Researcher: The target is the SA1788 family PVL leukocidin-associated protein from Staphylococcus: MTSKNKKRKYEKISQFESECLEKNGITKRLFYERVTRGWSREDAMTKPTKKRTSKSEEEKKLMTVNGIDDKTFRQRVYRKMDRKEAATRPKRRYNYKKD

The starting antibody Fv, numbered sequentially along each chain, is: VH: QVQLVQSGAEVKKPGASVKVSCKASGYTFTKYEINWVRQATGQGLEWMGWMDLSSGKTGYAQKFQGRVTMTRNTSISTAYMELSSLRSEDTAVYYCARAPGWESDGDDIAMDVWGQGTTVTVSS VL: QSVLTQPPSVSAAPGQKVTISCSGSSSNIGGWDVYWYQQLPGTAPKLLIYSDSDRPSGIPDRFSGSKSGTSATLGITGLQTGDEADYYCGTVDDSEDIHQVFGGGTKLTVL

This is the structural model for those sequences.
Amino acid sequence: MTSKNKKRKYEKISQFESECLEKNGITKRLFYERVTRGWSREDAMTKPTKKRTSKSEEEKKLMTVNGIDDKTFRQRVYRKMDRKEAATRPKRRYNYKKD
Amino acid sequence: QVQLVQSGAEVKKPGASVKVSCKASGYTFTKYEINWVRQATGQGLEWMGWMDLSSGKTGYAQKFQGRVTMTRNTSISTAYMELSSLRSEDTAVYYCARAPGWESDGDDIAMDVWGQGTTVTVSS
Amino acid sequence: QSVLTQPPSVSAAPGQKVTISCSGSSSNIGGWDVYWYQQLPGTAPKLLIYSDSDRPSGIPDRFSGSKSGTSATLGITGLQTGDEADYYCGTVDDSEDIHQVFGGGTKLTVL
Repeated sequence: MTSKNKKRKYEKISQFESECLEKNGITKRLFYERVTRGWSREDAMTKPTKKRTSKSEEEKKLMTVNGIDDKTFRQRVYRKMDRKEAATRPKRRYNYKKD
Repeated sequence: QVQLVQSGAEVKKPGASVKVSCKASGYTFTKYEINWVRQATGQGLEWMGWMDLSSGKTGYAQKFQGRVTMTRNTSISTAYMELSSLRSEDTAVYYCARAPGWESDGDDIAMDVWGQGTTVTVSS
Repeated sequence: QSVLTQPPSVSAAPGQKVTISCSGSSSNIGGWDVYWYQQLPGTAPKLLIYSDSDRPSGIPDRFSGSKSGTSATLGITGLQTGDEADYYCGTVDDSEDIHQVFGGGTKLTVL
């Protein structure tokens, strides 16, 4: 996308937006990053920051016993699989084909 | 034999909605996930979201959250993507693409089979 | 602008080798599998590389993928005129909501 002849998504933060960011604890830097990713300005100033959920000791143990590496576990959780199932379901390999 | 066939081109006005269909054949539909990816003329690929076809679970790119709805009808092996409140910047080719799902034989997320694309034009 | 940076274009002569870079961060390439797609003119994308370096059955070994840190590379040797296409890297980004991202694409010209 050529940006020279188009208005940028980074228009100035309005007074309303500034008050909203302050209320929601969202920095201006994060707001602009979210807008750059294509989020609406409303979402960028209101959506809470996501807290990472670390693996529990039980989950780590299950993964070790079942041979589930961290990458596989994260991909399963990305697909919204239940975390206990993600740590225990046998690992398999999908055979991608040419066509 | 394995293929995804999409519905035909659409011309829409700003503010309208569009629903694109994606019919699968040659494989067990519910073992896979369907992703939706769009591409504006002369631009790159933009991921919109996924649906696992056995569970019905979805994940939407935040940019489209609130405007996109992905559904399926398993009895006819068809996935759908609906985009509402259309704007001119939604003009693009919309692709469906298959990846392994929960019930497939793998955990990979790469998309191996793509539909032919559906052109959606939004003009006033 | 994509969070994954690719050169806009690359070129080389038939029979030569080219590499296409894809630069990201610890929130994407550094922690997740990278995949590569080829898009021939007027067609849908086609999977070339998954899991950083693996080829689907039937993709010739002159296409290769690698990853180091937060950067990934697609290598193409023995260039043919039929390789002229746009090439996209893709991966997951988890900096906030987990979602898939593509690089901006690289146009390969075979001169």

Modeller: All structures here, and all verdicts on whether binding rises, falls or holds, are computed rather than measured.

Researcher: Heavy-chain Asp105, in CDR-H3, only grazes target Arg92, Arg93 and Tyr94. What does leucine in its place do?

Modeller: It is predicted to be beneficial, and this variant becomes the parent sequence. Leu105 rests against target Tyr94, and its backbone hydrogen-bonds to target Arg92. A nonpolar side chain probably suits the tyrosine ring better than a carboxylate does.

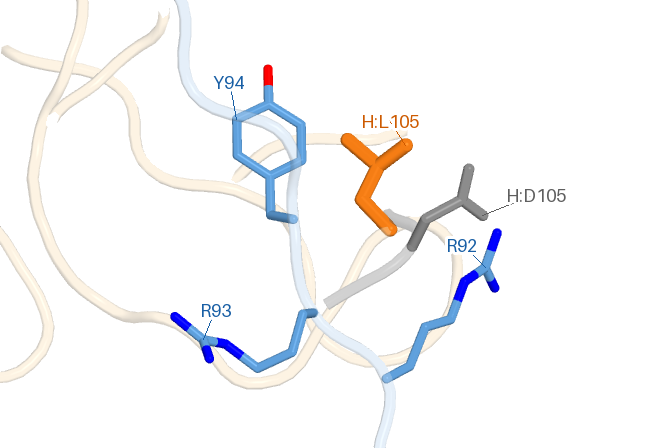
Leucine (orange) in place of heavy-chain Asp105 (gray), with target Arg92, Arg93 and Tyr94 (blue). Only one of the repeated predictions is pictured each time, with dashes for its possible hydrogen bonds; some don't hold up in repeat predictions, and the text doesn't count them.

Researcher: What about glutamate in place of light-chain Ser51, a CDR-L2 residue just within reach of target Arg93?

Modeller: The ranking is about the same, so serine stays. Glu51 forms a salt bridge with target Arg93, but CDR-H3 loses contacts with target Gln75 and Arg79. The new charge pair may barely repay the cost of shedding water.

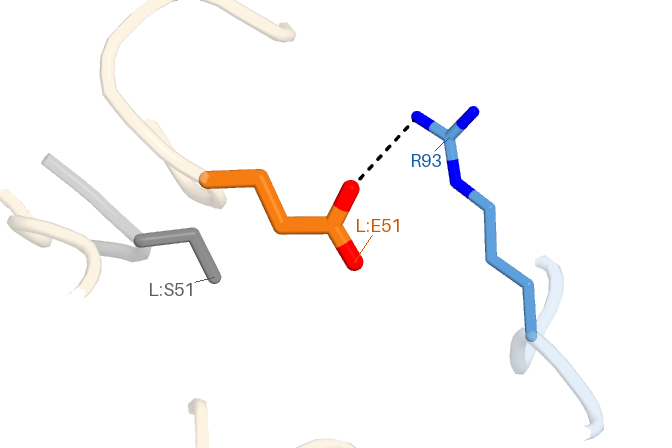
Glutamate in place of light-chain Ser51, with target Arg93.

Researcher: In CDR-L3, light-chain Ile98 lies against target Tyr78. How does phenylalanine in its place fare?

Modeller: It is predicted to be neutral and is not kept. Phe98 still meets target Tyr78, adds a backbone hydrogen bond to it and reaches target Gln75. Heavy-chain Asp107 loses backbone hydrogen bonds to target Gln75 and Arg79, so gains and losses may cancel.

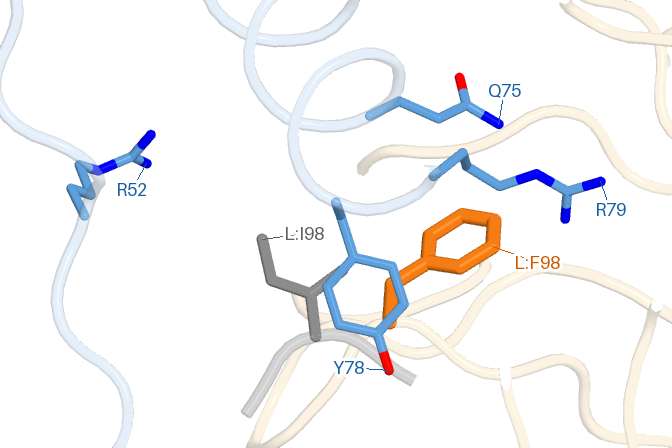
Phenylalanine in place of light-chain Ile98, with target Gln75 and Tyr78.

Researcher: Suppose we put aspartate in place of heavy-chain Glu33, in CDR-H1, and phenylalanine in place of light-chain framework Tyr50. The old residues make a salt bridge with target Arg79 and pack against target Tyr96, respectively.

Modeller: The modelled interaction gets weaker, and both mutations are dropped. Each new residue preserves its predecessor's contact, so those contacts don't explain the result. Nearby, light-chain Asp54 loses its salt bridge with target Arg93, which may contribute, but neither mutation can be singled out.

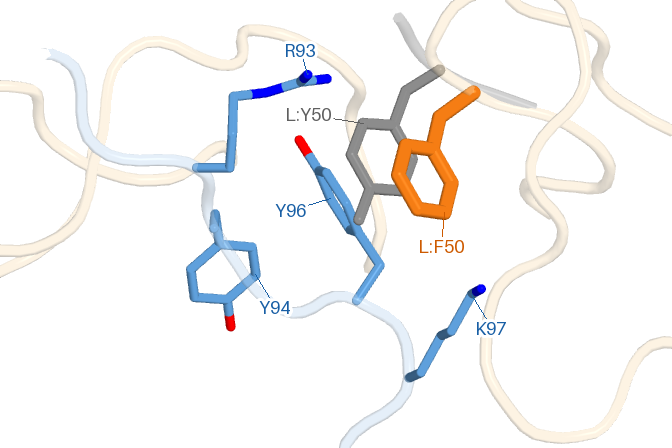
Phenylalanine in place of light-chain Tyr50, with target Arg93 and Tyr96.

Researcher: Heavy-chain Asp112, in CDR-H3, touches target Tyr96. Light-chain Glu96, in CDR-L3, pairs with target Arg34 and Arg37 and also contacts Leu30 and Arg52. What happens with tyrosine in place of Asp112 and glycine in place of Glu96?

Modeller: That variant ranks far worse and is discarded. It yields no reliable binding pose, so its contacts can't be read. Both mutations remove an acid facing a strongly basic target, and the tyrosine adds bulk, so either could be responsible.

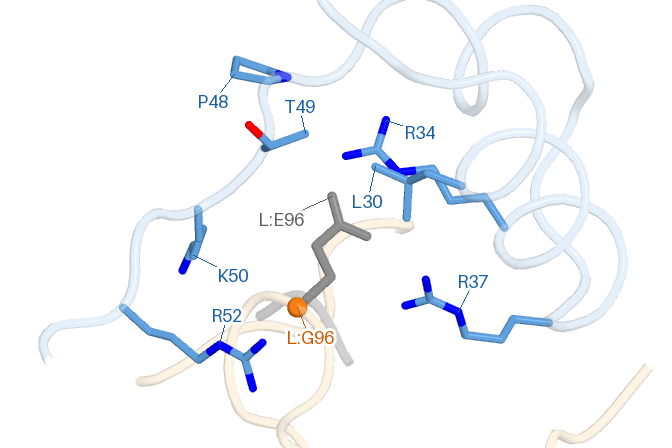
Glycine in place of light-chain Glu96, laid onto the parent's pose, with target Arg34, Arg37 and Arg52.

Researcher: And isoleucine in place of light-chain Ser51, with its marginal contact to target Arg93?

Modeller: Predicted binding is essentially unchanged, and the parent sequence stands. Ile51 leans on target Arg93, while light-chain Asp54 loses its salt bridge to that arginine. With glutamate also neutral, this position seems tolerant but unrewarding.

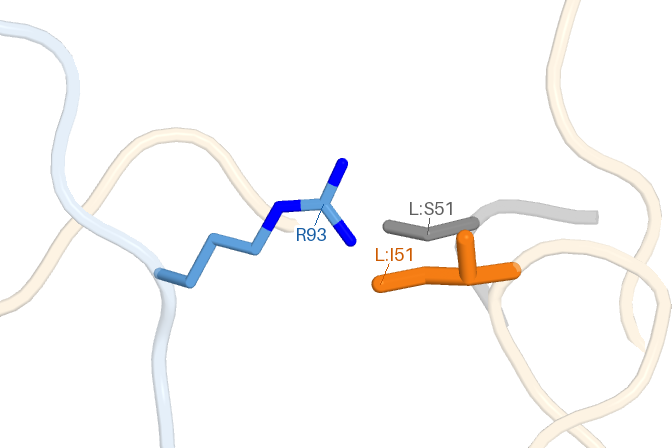
Isoleucine in place of light-chain Ser51, with target Arg93.

Researcher: Take glycine in place of heavy-chain Lys57, which hydrogen-bonds from CDR-H2 to the backbone of target Lys80, with tyrosine in place of heavy-chain Asp112, beside target Tyr96. What is predicted?

Modeller: The pair is predicted to be strongly deleterious and is not kept. Again the antibody cannot be placed with confidence. Heavy-chain Tyr112 is common to both such variants, which suggests it crowds target Tyr96 or removes a useful charge, though it is not tested alone.

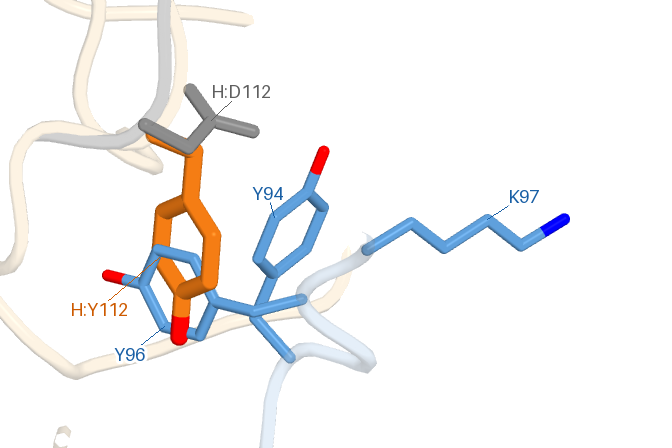
Tyrosine in place of heavy-chain Asp112, laid onto the parent's pose, with target Tyr94, Tyr96 and Lys97.

Researcher: Heavy-chain Gly106, in CDR-H3, skims target Arg79 and Arg92, while light-chain Asp33, in CDR-L1, forms a salt bridge with target Lys71. What of lysine in place of Gly106 and asparagine in place of Asp33?

Modeller: Together they are predicted to weaken binding, so neither stays. Lys106 reaches target Tyr94 and Tyr96, but neighbouring CDR-H3 residues lose contacts with target Tyr96 and Arg92. Asn33 holds target Lys71 by a hydrogen bond only. Both mutations make the antibody more positive, which probably suits this basic surface poorly.

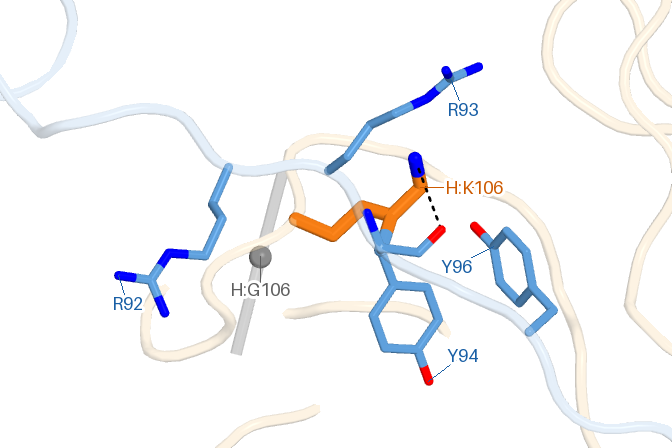
Lysine in place of heavy-chain Gly106, with target Arg92, Tyr94 and Tyr96.

Researcher: Within CDR-L3, consider glycine in place of light-chain Glu96, the partner of target Arg34 and Arg37, plus glutamate in place of light-chain His99, which only brushes target Arg37 and Tyr78.

Modeller: This ranks about level with the parent sequence, which is retained. Gly96 makes only faint contacts, but Glu99 takes over a salt bridge with target Arg37, so one acid may stand in for the other. That Gly96 is tolerated here adds to the suspicion of heavy-chain Tyr112.

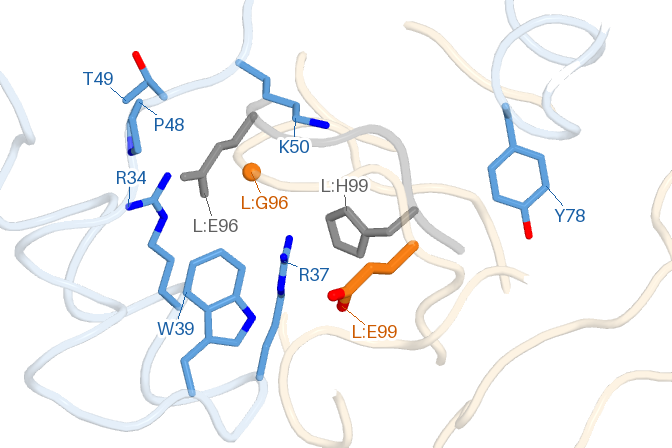
Glycine in place of light-chain Glu96 and glutamate in place of light-chain His99, with target Arg34, Arg37 and Tyr78.

Researcher: Light-chain Asp94, in the same loop, has salt bridges with target Arg52 and Arg74. Does glutamate in its place matter?

Modeller: The mutation is predicted to be neutral and is left behind. Glu94 keeps the bridge to target Arg74 and a backbone hydrogen bond to target Arg52, but loses the bridge there. Retaining the charge may be enough, whatever the side chain's length.

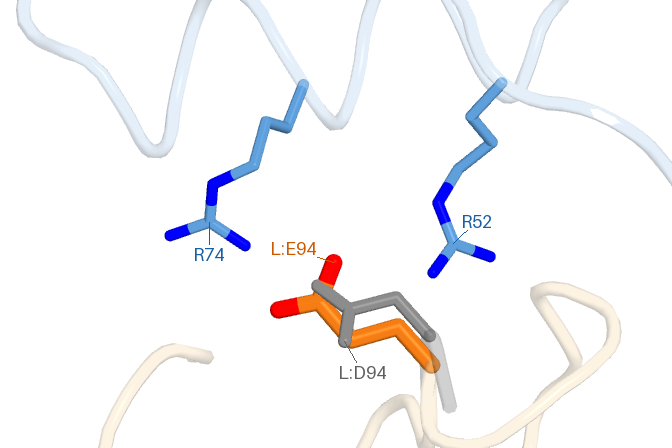
Glutamate in place of light-chain Asp94, with target Arg52 and Arg74.

Researcher: How about methionine in place of light-chain Ile98, against target Tyr78, with glutamate in place of light-chain His99, at the fringe of target Arg37 and Tyr78?

Modeller: The modelled interaction gets stronger, and both mutations enter the parent sequence. Met98 packs against target Arg74 and Tyr78, with a backbone hydrogen bond to the latter, while Glu99 has no consistent partner. Flexible methionine may fit better than isoleucine or phenylalanine, or the added acid may attract the target from a distance. Their shares can't be separated.

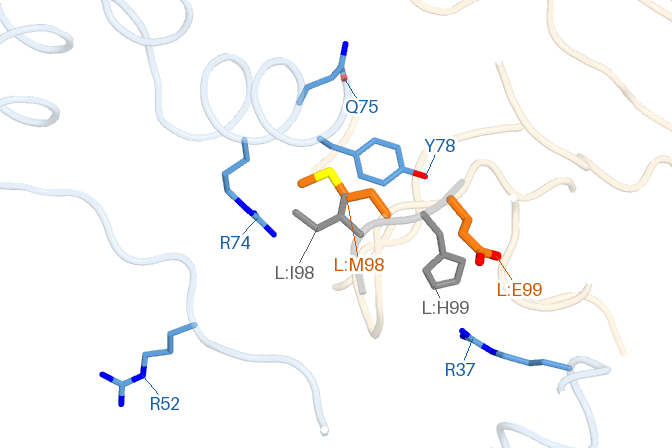
Methionine in place of light-chain Ile98 and glutamate in place of light-chain His99, with target Arg37, Arg74 and Tyr78.

Researcher: Heavy-chain Trp102, in CDR-H3, lies against target Arg79, Met81 and Arg89. Light-chain Val92, in CDR-L3, has no stable contact with the target. What follows from tyrosine in place of Trp102 and isoleucine in place of Val92?

Modeller: The variant ranks better and becomes the parent sequence. Tyr102 keeps the packing against target Arg79 and Met81, and heavy-chain Glu103 now pairs with target Arg89, though it also nears the like-charged target Glu85. Ile92 reaches target Tyr78. The smaller ring may make room for the salt bridge, and isoleucine's extra carbon may fill a gap, but neither effect is isolated.

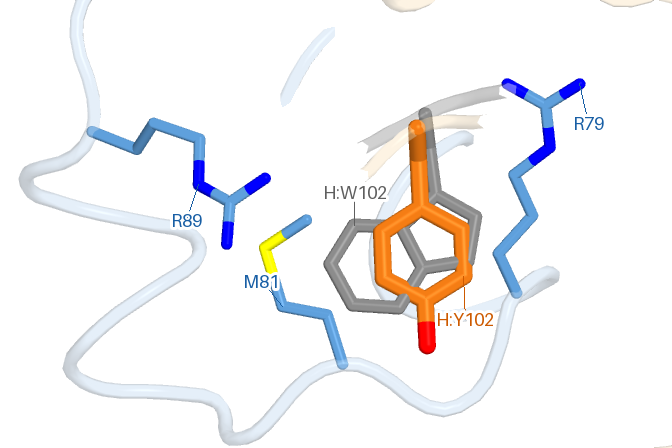
Tyrosine in place of heavy-chain Trp102, with target Arg79, Met81 and Arg89.

Researcher: Light-chain Asp94 now makes backbone hydrogen bonds to target Lys50 and Arg52. What does tryptophan in its place do?

Modeller: It is predicted to be deleterious, so aspartate remains. Trp94 lies along target Arg52 and Arg74, but the bond to target Lys50 goes, as does the salt bridge from light-chain Asp97 to target Lys47. Since glutamate is tolerated, this basic patch seems to prefer negative charge to aromatic bulk.

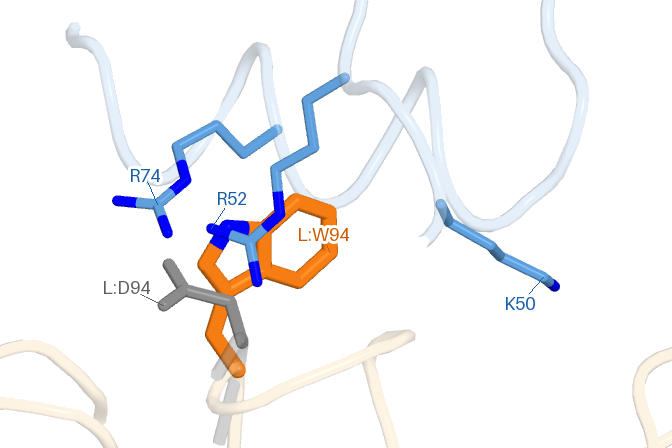
Tryptophan in place of light-chain Asp94, with target Lys50, Arg52 and Arg74.

Researcher: Light-chain Asp33 pairs with target Lys71, and light-chain Met98 now sits against target Val77 and Tyr78. What about tyrosine in place of Asp33 and valine in place of Met98?

Modeller: That combination ranks worse and is set aside. Tyr33 touches target Lys71 and Gln75 without a salt bridge, and the shorter Val98 meets only target Tyr78. Either loss could matter, although both variants lacking light-chain Asp33 fall in rank, hinting that its charge is useful.

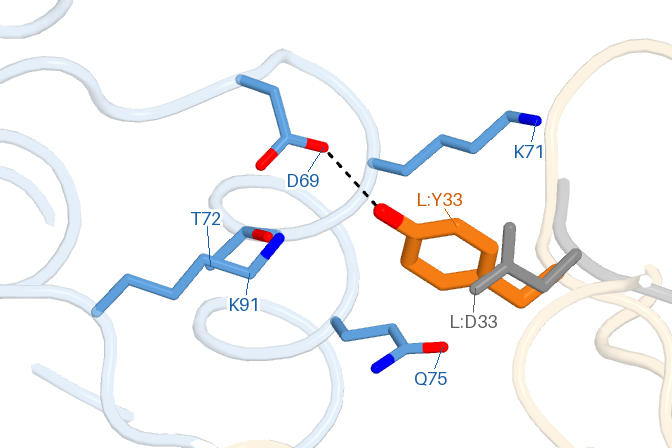
Tyrosine in place of light-chain Asp33, with target Lys71 and Gln75.

Researcher: In CDR-H3, heavy-chain Ser104 makes a backbone hydrogen bond to target Arg92, and heavy-chain Ala110 makes one to target Tyr96 while nestling against it. What if tyrosine is put in place of each?

Modeller: The modelled interaction gets much weaker, and the parent sequence stays. The antibody shifts on the target: both tyrosines contact target Tyr94, and Tyr104 also meets target Arg92, but both backbone bonds vanish. Heavy-chain Pro100 also loses contacts with target Arg79 and Tyr96. Probably at least one ring is too large for the loop's original seat.

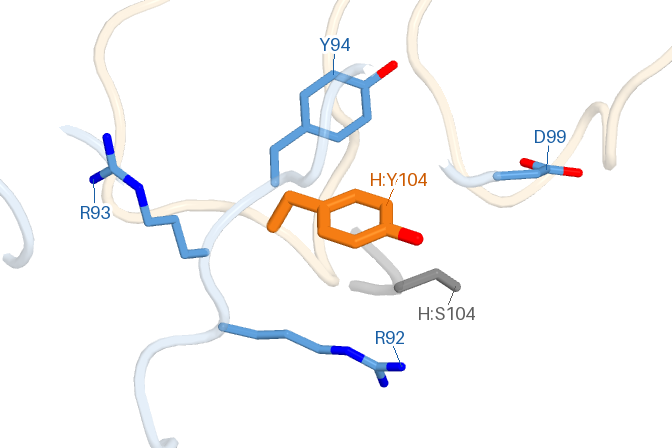
Tyrosine in place of heavy-chain Ser104, with the parent laid onto the new pose, beside target Arg92, Arg93 and Tyr94.

Researcher: And lysine in place of heavy-chain Tyr102, which rests on target Arg79 and Met81, with tyrosine in place of heavy-chain Leu105, which contacts target Arg92 and Tyr94?

Modeller: These are predicted to weaken binding greatly, and neither is adopted. Lys102 still meets target Arg79 and Met81 and adds a backbone bond to target Arg89. Tyr105 stays against target Tyr94, but both it and heavy-chain Asp107 lose hydrogen bonds to target Arg92. A positive charge between arginines, a ring that disturbs the loop, or both could explain it.

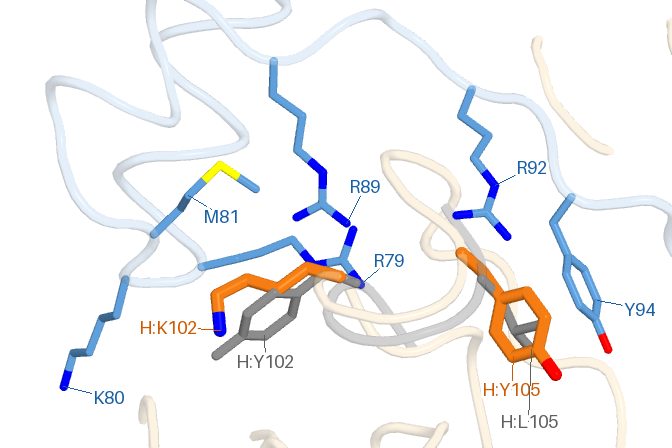
Lysine in place of heavy-chain Tyr102 and tyrosine in place of heavy-chain Leu105, with target Arg79, Met81, Arg89, Arg92 and Tyr94.

Researcher: Heavy-chain Gly59, in CDR-H2, hardly reaches target Lys80, and light-chain Met98 contacts target Val77 and Tyr78. How do glutamate in place of Gly59 and tryptophan in place of Met98 fare?

Modeller: They rank worse and are not carried forward. Glu59 gains a salt bridge with target Lys80, and Trp98 spreads across target Arg52, Arg74, Val77 and Tyr78. However, heavy-chain Gln62 and light-chain Asp97 lose their bonds to target Lys47. The added bulk may displace neighbours, costing more than the new contacts bring.

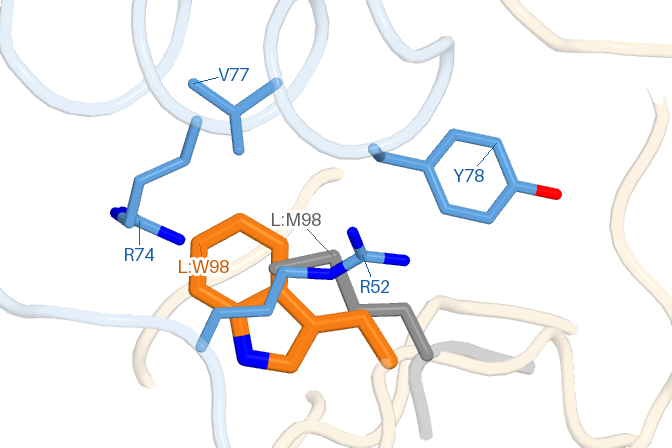
Tryptophan in place of light-chain Met98, with target Arg52, Arg74, Val77 and Tyr78.

Researcher: Which design ranks best overall?

Modeller: The one carrying heavy-chain Tyr102 and Leu105 with light-chain Ile92, Met98 and Glu99. It ranks far better than the start, and its interface is predicted with moderate confidence: VH: QVQLVQSGAEVKKPGASVKVSCKASGYTFTKYEINWVRQATGQGLEWMGWMDLSSGKTGYAQKFQGRVTMTRNTSISTAYMELSSLRSEDTAVYYCARAPGYESLGDDIAMDVWGQGTTVTVSS VL: QSVLTQPPSVSAAPGQKVTISCSGSSSNIGGWDVYWYQQLPGTAPKLLIYSDSDRPSGIPDRFSGSKSGTSATLGITGLQTGDEADYYCGTIDDSEDMEQVFGGGTKLTVL

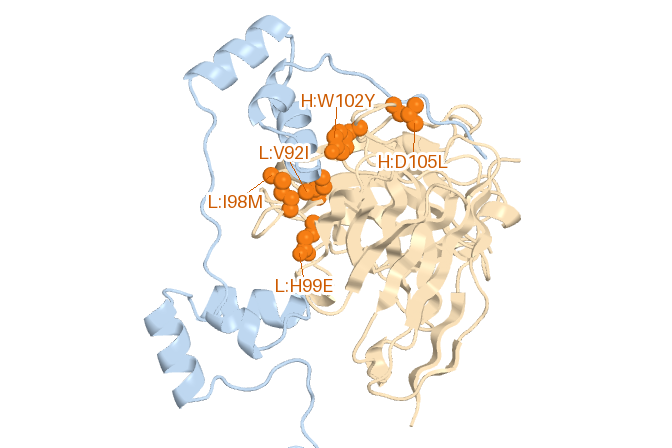
The whole final complex, with the target pale blue, the antibody pale orange and side chains that differ from the start as orange spheres.

Researcher: What does this target want from a binder?

Modeller: The predictions favor nonpolar packing around the target's tyrosines, surrounded by acids. Target Tyr78 takes light-chain Ile92 and Met98 alongside heavy-chain Trp50, and target Tyr94 takes heavy-chain Leu105. An uncharged aromatic, heavy-chain Tyr102, covers target Arg79 and Met81, while compact heavy-chain Pro100, Ala110 and Asp112 fit against target Tyr96.

Among the acids, heavy-chain Glu33 and Glu103 meet target Arg79 and Arg89, and light-chain Asp33, Asp54 and Asp97 meet target Lys71, Arg93 and Lys47. Light-chain position 94 also appears to prefer an acid.

The predictions argue against adding lysines to CDR-H3, removing acids without replacement, and putting large rings at heavy-chain positions 104, 110 and 112, although most of that evidence comes from paired mutations. They favor modest side-chain changes that preserve CDR-H3's backbone hydrogen bonds.